# Side-chain changes in a minibinder for a bacterial N-acetyltransferase

The target is an N-acetyltransferase from an Alphaproteobacteria bacterium.

Target sequence: MFTIRDASLSEIMKAHALVPEFGEGGDVDFAGRLSGTTSLSIIGLAGDAVAGYAVCYLKDNCTAYIWMVGTLPDYRRQGVYQQLFTHIHAWAVGQGATRLVLKTRNNKRHMLAWLVKNDFLFTEIEPQDDISQNRILTEKLI

Starting binder: QEKEERKEKLEEYRERVDEMSDEQFNYVIKLMVKANKEDPNSKKGLALKALLILYDDEGDEFDLDGDDEEIIKALEALFKIIEKLQ

A model of the two together, with the target as the first chain:
């Protein structure tokens, strides 16, 4: 069981830096991206340990964009994504959004499967030079 | 007895998805995008959904609702097409 709560940008930046798939992770400008937006920044905790995080913001009155979501290696496949997405869903509904949007990559097969299981629809493929890195656009009507 | 045979078949399908190349997997995603635009609840759309859900096994059991014989036939047809893509 994980506790989900609001997080500061400092906490988000620390969690992001711990996810190896994001490379070094220090290049992302969280404050700049979120400036002027209505946003949600949350972490999932196992006791005192950070297990995962998510950052979302409204793109418009109807669309909540899940910009970043990640789990730390030791906590994968333990339901952290589900708890984060439950929180995101509630937040987005409370903001009046009717649509969640998320992009991932062709090589994230477990994530893609999880999205389908949780009623996300694949809407578009953005080709990349490396087909494993093709971006997969997904949405869920809420 | 039938439940045991079904579990073995589902595990076989899971292994076949896991063995796909990135090109084969991307082709599945392409078919999903097309089905979602036309009718995600068509037999083809439901078979594509089932194919991907079999790969995610965070739950212990996957159960094809209702008309599983037709979905299984559609899955086998899809695997044949996908596996011939090289």
């Amino acid at each position: 069981m994980f506790t989900i709560r609001d997080a500061s940008l400092s906490e988000i930046m620390k969690a992001h830096a711990l996810v190896p798939e994001f490379g070094e992770g220090g290049d992302v400008d969280f404050a700049g991206r979120l400036s002027g937006t209505t946003s949600l920044s949350i972490i999932g905790l196992a006791g005192d340990a950070v297990a995962g995080y998510a950052v979302c913001y409204l793109k418009d009155n109807c669309t909540a964009y899940i910009w970043m979501v990640g789990t730390l290696p030791d906590y994968r496949r333990q339901g952290v994504y589900q708890q984060l997405f439950t929180h995101i869903h509630a937040w987005a509904v409370g903001q009046g959004a009717t649509r969640l949007v998320l992009k991932t990559r062709n090589n994230k097969r477990h994530m893609l499967a999880w999205l389908v299981k949780n009623d996300f629809l694949f809407t578009e493929i953005e080709p990349q030079d490396d087909i494993s890195q093709n971006r997969i656009l997904t949405e869920k009507l809420i | 007895q039938e439940k045991e045979e079904r579990k073995e078949k589902l595990e076989e399908y899971r292994e076949r998805v896991d063995e796909m190349s990135d090109e084969q997997f991307n082709y599945v995603i392409k078919l999903m995008v097309k089905a979602n635009k036309e009718d995600p609840n068509s037999k083809k759309g439901l078979a594509l959904k089932a194919l991907l859900i079999l790969y995610d096994d965070e739950g212990d059991e996957f159960d094809l609702d209702g008309d599983d014989e037709e979905i299984i036939k559609a899955l086998e047809a899809l695997f044949k097409i996908i596996e011939k893509l090289q």

All structures and binding effects here are computational predictions, not measurements.

## Trial 1: L52K+E58L

The L52K+E58L variant was predicted to bind far worse than its parent, the starting design. In binder helix 3, L52 had rested against the target's F122. Lysine instead touched V116 and formed a salt bridge with D119, while the binder's K49 and I53 both lost V116. Loop position 58 stayed peripheral. The new charge pair probably could not repay the disrupted hydrophobic packing.

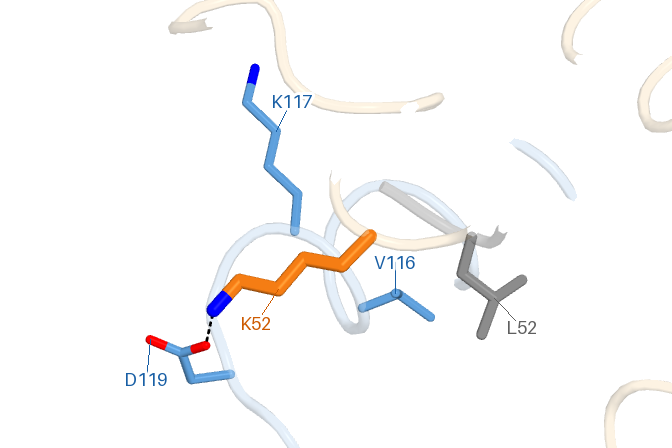
L52K near V116, K117 and D119, with the old binder overlaid on the new pose, the old side chain gray, the new one orange and target residues blue. Each close-up shows one of several predicted models, with close polar atoms joined by dashes; the discussion ignores those that don't recur across predictions.

## Trial 2: E23V+V33N

According to the model, E23V+V33N decreased binding. Both positions lie in binder helix 2. Valine at 23 kept the contact with the target's I131, but N33 only grazed F122, T123 and E124, where V33 had fitted snugly. Losing that nonpolar fit is the likelier cause.

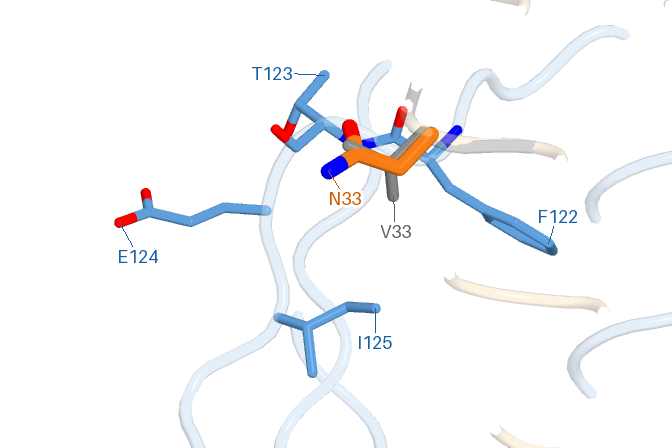
V33N beside target residues F122 through I125.

## Trial 3: K49Y+E58D

When K49Y+E58D was introduced, predicted binding declined. Tyrosine in helix 3 lay against the target's V116, as lysine had, and D58 remained at the fringe. The binder's L52 gained V116 while I53 lost it, a reshuffle that does not clearly explain the decline.

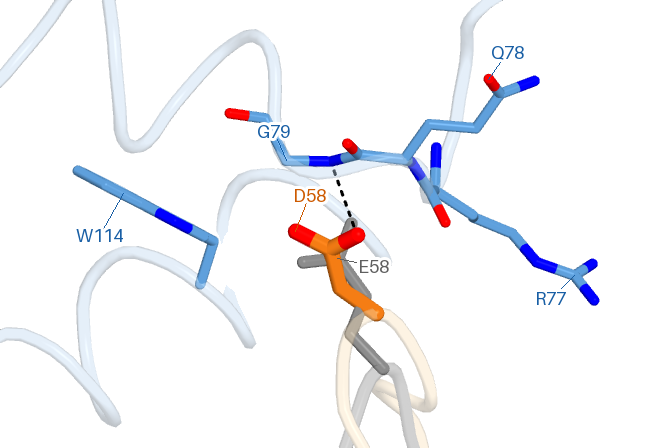
E58D near the target's R77, Q78, G79 and W114.

## Trial 4: M20L+D56M

Carrying M20L+D56M, the binder was expected to attach about as firmly as the parent. Loop residue 20 bonded to the target's R109 through its backbone, which leucine preserved. Methionine at loop position 56 extended aspartate's contact with A113 to W114 and K117, without evident benefit.

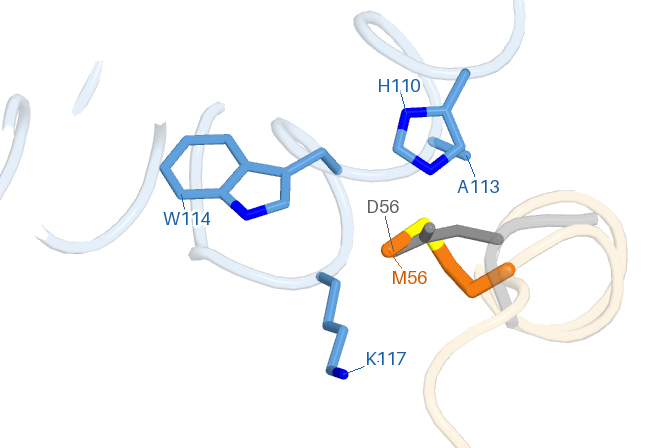
D56M with the target's H110, A113, W114 and K117.

## Trial 5: D22E+N26Q

The computed effect of D22E+N26Q on target engagement was negligible. Each change lengthened a helix 2 side chain by one carbon while keeping its chemistry. E22 retained the salt bridge to the target's R109 and added contacts with N106 and N107. Q26 kept the hydrogen bond to N134 and reached I125. The shorter originals apparently did enough.

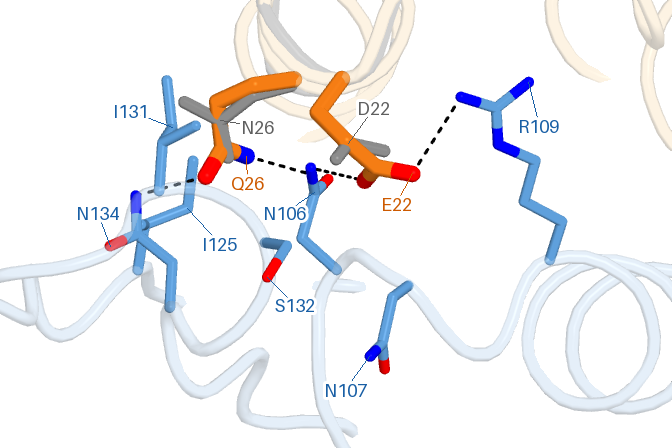
D22E and N26Q among target residues including N106, R109, I131 and N134.

## Trial 6: M32G+P40H

Per the model, M32G+P40H probably impaired recognition of the target. M32 in helix 2 had covered the target's V116 and F122, whereas glycine scarcely reached F122. Histidine at loop position 40 improved on proline's glancing contact with L121. That may have been too little compensation, since glycine both strips away hydrophobic surface and tends to destabilize helices.

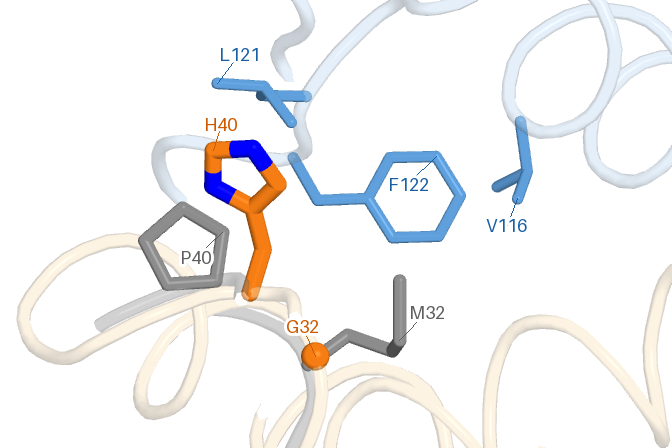
M32G and P40H with the target's V116, L121 and F122.

## Trial 7: V33D+D56P

The V33D+D56P variant ranked far below the parent in predicted binding. It yielded no reliable pose, so its contacts cannot be read. Aspartate could have put a negative charge beside the target's F122 and E124, where valine had sat, while proline may have strained the backbone just after binder helix 3.

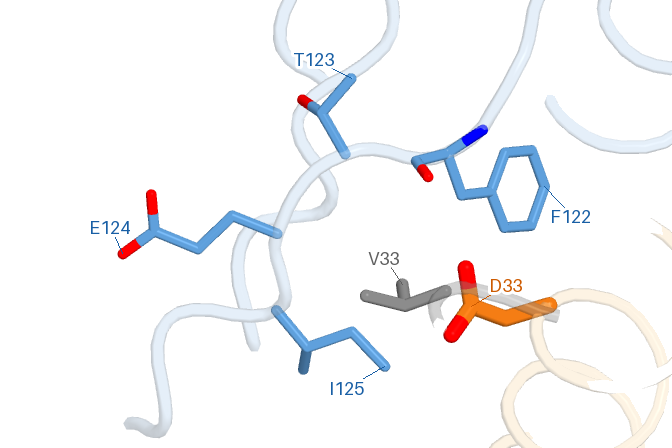
V33D with target residues F122 through I125.

## Trial 8: E23N+L52K

In the structural model, E23N+L52K weakened binding. N23 still touched the target's I131, but K52 gave up leucine's contact with F122 and found no stable partner. The binder's K49 and I53 again lost V116, and I53 also lost K117. With both L52K variants showing this pattern, lysine looks poorly suited to the site.

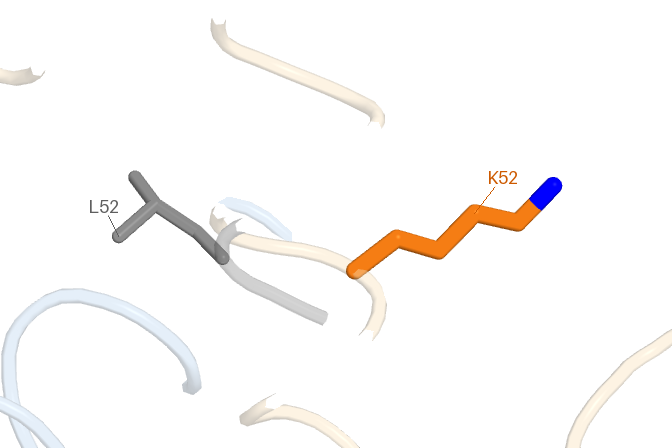
L52K with the old binder overlaid on the new pose and no target residue near enough to draw.

## Trial 9: L52I+E58D

With L52I+E58D in place, predicted binding improved, and this design became the parent. Where leucine had touched only the target's F122, isoleucine also met A113 and V116. Nearby, the binder's Y55 gained hydrogen bonds to R109 and H110. D58 merely brushed K117, so a better fit of the branched isoleucine is the likelier explanation, though neither change was tried alone.

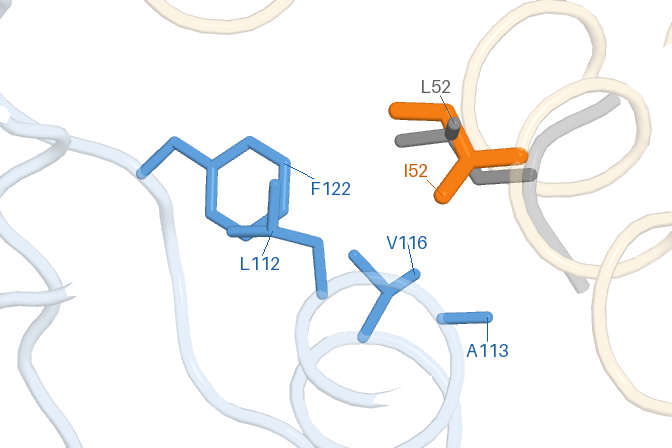
L52I with the target's L112, A113, V116 and F122.

## Trial 10: D22Y+D56M

Carrying D22Y+D56M, the binder was predicted to hold the target less firmly. Y22 kept the backbone hydrogen bond to the target's N106 but lost aspartate's salt bridge to R109. M56 exchanged the parent's salt bridge to K117 for contact with A113. Since D56M had been tolerated in trial 4, suspicion falls more on the missing acid at 22.

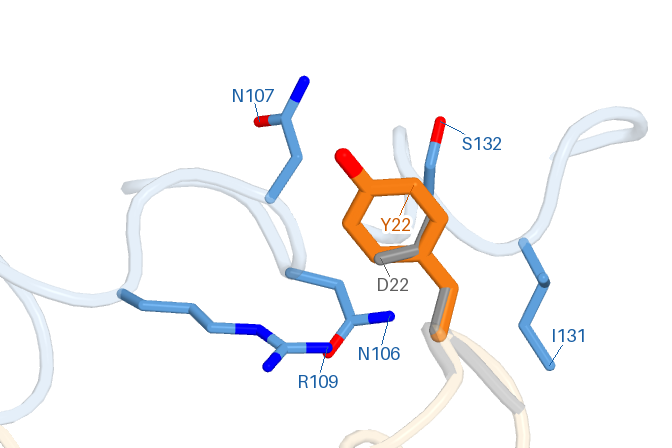
D22Y near the target's N106, N107, R109 and S132.

## Trial 11: V33I+I53Q

V33I+I53Q had little effect on modelled target engagement. The larger I33 kept valine's contacts and added the target's I125. In helix 3, Q53 retained K117 but lost isoleucine's contact with V116. Either both changes were mild or they offset each other.

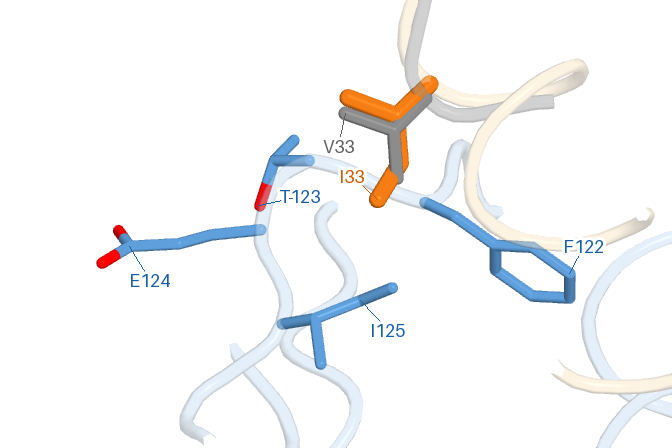
V33I alongside target residues F122 through I125.

## Trial 12: K30A+Y55F

The model suggested that K30A+Y55F left recognition intact. Alanine in helix 2 gave up most of lysine's contact with the target's I125. In helix 3, F55 lost tyrosine's hydrogen bond to R109 but still lay against that arginine and kept the backbone bond to H110. Neither the long lysine nor the hydroxyl seemed essential.

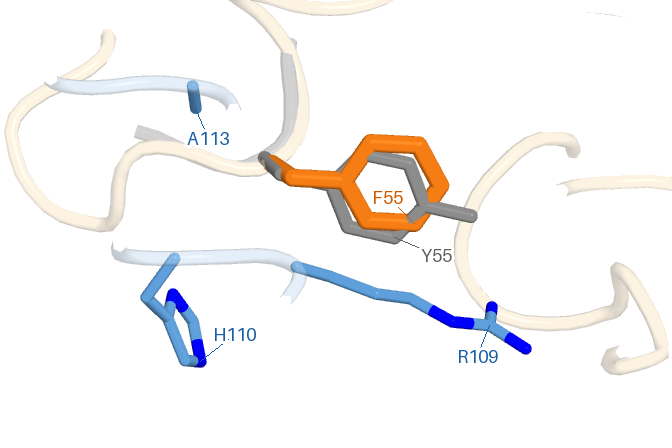
Y55F with the target's R109, H110 and A113.

## Trial 13: K37G+D57Y

The K37G+D57Y variant brought no predicted gain or loss. K37 in helix 2 had only skimmed the target's T123, and loop residue D57 had formed a salt bridge with R77. Neither replacement kept a steady contact. That bridge may have been worth little, as is common for charge pairs exposed to water.

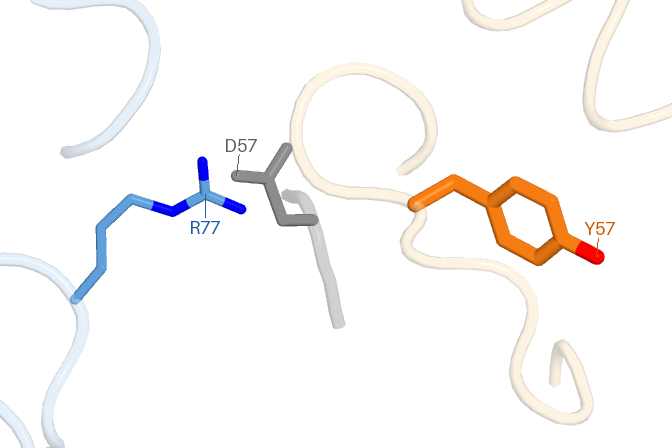
D57Y and the target's R77.

## Trial 14: V33K+Y55E

According to the model, V33K+Y55E left binding about the same. K33 preserved valine's contacts and added a salt bridge with the target's E124. E55 replaced tyrosine's hydrogen bonds with a salt bridge to R109. Lysine's hydrocarbon stem can plausibly stand in for valine, which the short polar asparagine and aspartate would struggle to do.

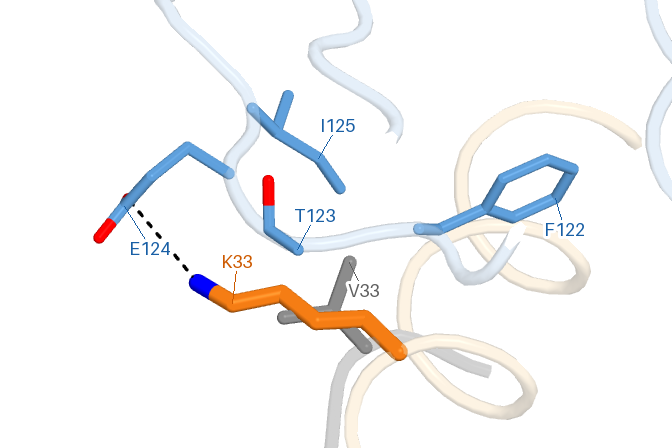
V33K beside the target's F122, T123, E124 and I125.

## Trial 15: M20Y+E23Y

When M20Y+E23Y was introduced, predicted binding improved, making this the new parent. Y20 kept the backbone hydrogen bond to the target's R109, and Y23 lay against I131 as glutamate had. The binder's Y55 lost its hydrogen bond to R109. An aromatic ring may suit the nonpolar I131 better than an acid does, but the contacts neither explain the gain nor show which tyrosine mattered.

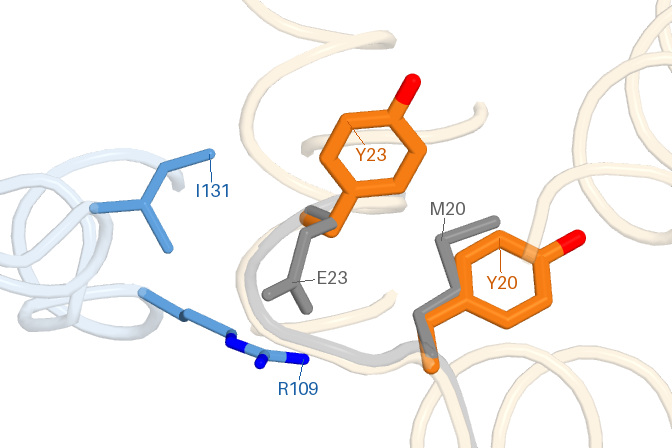
M20Y and E23Y with the target's R109 and I131.

## Trial 16: K37D+D56E

With K37D+D56E, the binder was expected to attach as firmly as the parent. D37 lost lysine's faint contact with the target's T123. E56 kept the salt bridge to K117 and also leaned against it, so the interface changed little.

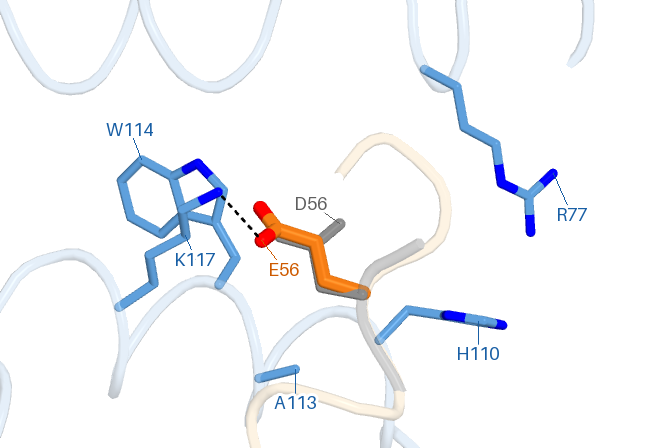
D56E near the target's R77, H110, A113, W114 and K117.

## Trial 17: I29V+D56G

The predicted effect of I29V+D56G on engagement was minimal. In helix 2, the smaller V29 still reached the target's F122, I125 and I136. G56 lost the salt bridge to K117, but the binder's D60 formed one instead, suggesting that this acidic stretch has more than one way to meet the lysine.

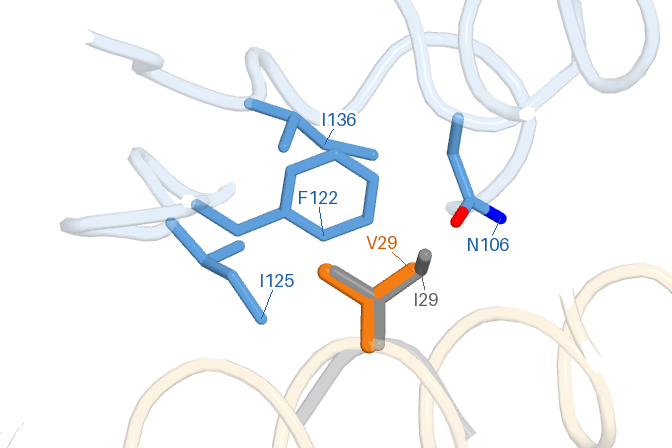
I29V with the target's N106, F122, I125 and I136.

## Trial 18: D22E+I53L

Per the model, D22E+I53L probably left recognition unchanged. E22 again held the salt bridge to the target's R109, adding hydrogen bonds to N106 and the backbone of N107. L53 covered V116 and K117 just as isoleucine had. As in trial 5, extra polar contacts brought no clear advantage.

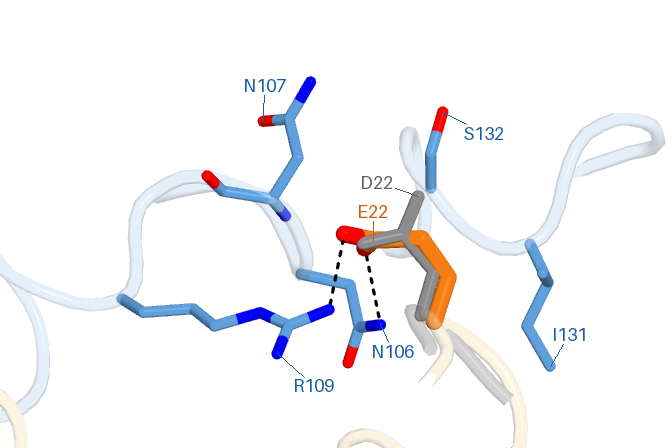
D22E near the target's N106, N107, R109 and S132.

## Trial 19: I29F+I53W

The I29F+I53W variant was computed to bind worse. F29 kept the target's F122 and I136 but traded I125 for N106 and L112, while W53 lost V116. The binder's Y20 and S21 also lost their backbone bonds to R109. The bulky rings may have shifted the binder out of position.

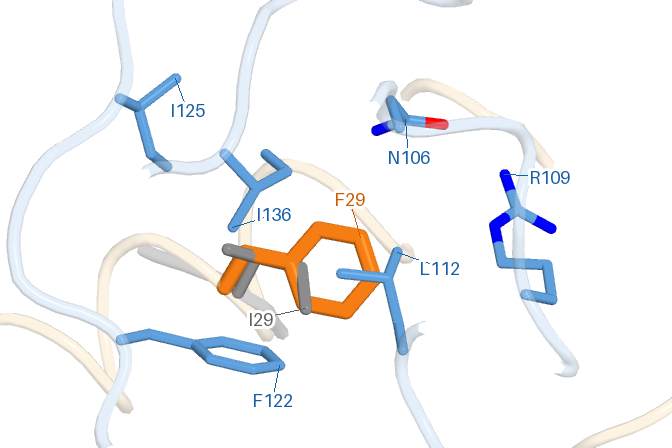
I29F among the target's N106, R109, L112, F122, I125 and I136.

## The final design

The best design came from trial 15 and carried M20Y+E23Y+L52I+E58D. It was predicted to bind far better than the starting design, with a confidently modelled interface.

Final binder: QEKEERKEKLEEYRERVDEYSDYQFNYVIKLMVKANKEDPNSKKGLALKALIILYDDDGDEFDLDGDDEEIIKALEALFKIIEKLQ

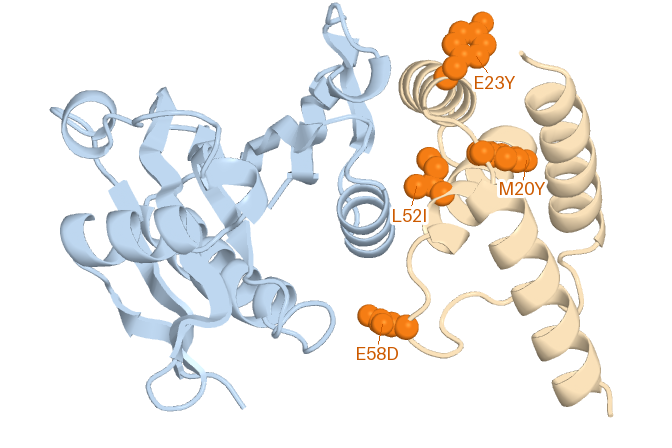
The final complex, with the target pale blue, the binder pale orange and the side chains that differ from the start as orange spheres.

## What this target wants from a binder

Because changes came in pairs, preferences at single positions are inferences. The predictions favor moderately sized hydrophobic side chains around the target's F122 and V116: isoleucine or valine at binder position 29, methionine at 32 and isoleucine at 52. Position 33 appears to need a nonpolar portion, which valine, isoleucine and lysine all supply.

Near the target's R109, they favor an acid at binder position 22, along with backbone hydrogen bonds from 20 and 21. Tyrosines at 20 and 23 helped as a pair. The binder's F25 lay against R109 and L112, and N36 bonded to the backbone of F122, but neither was varied. An amide at 26 kept the bond to N134, while positions 30, 37, 55 and 57 were forgiving.

The predictions argue against lysine at 52, glycine at 32, short polar residues at 33 and removing the acid at 22. Large aromatics at 29, 49 and 53 and proline at 56 also appeared only in variants that fared worse. Extra salt bridges and hydrogen bonds were no reliable route to better predicted binding.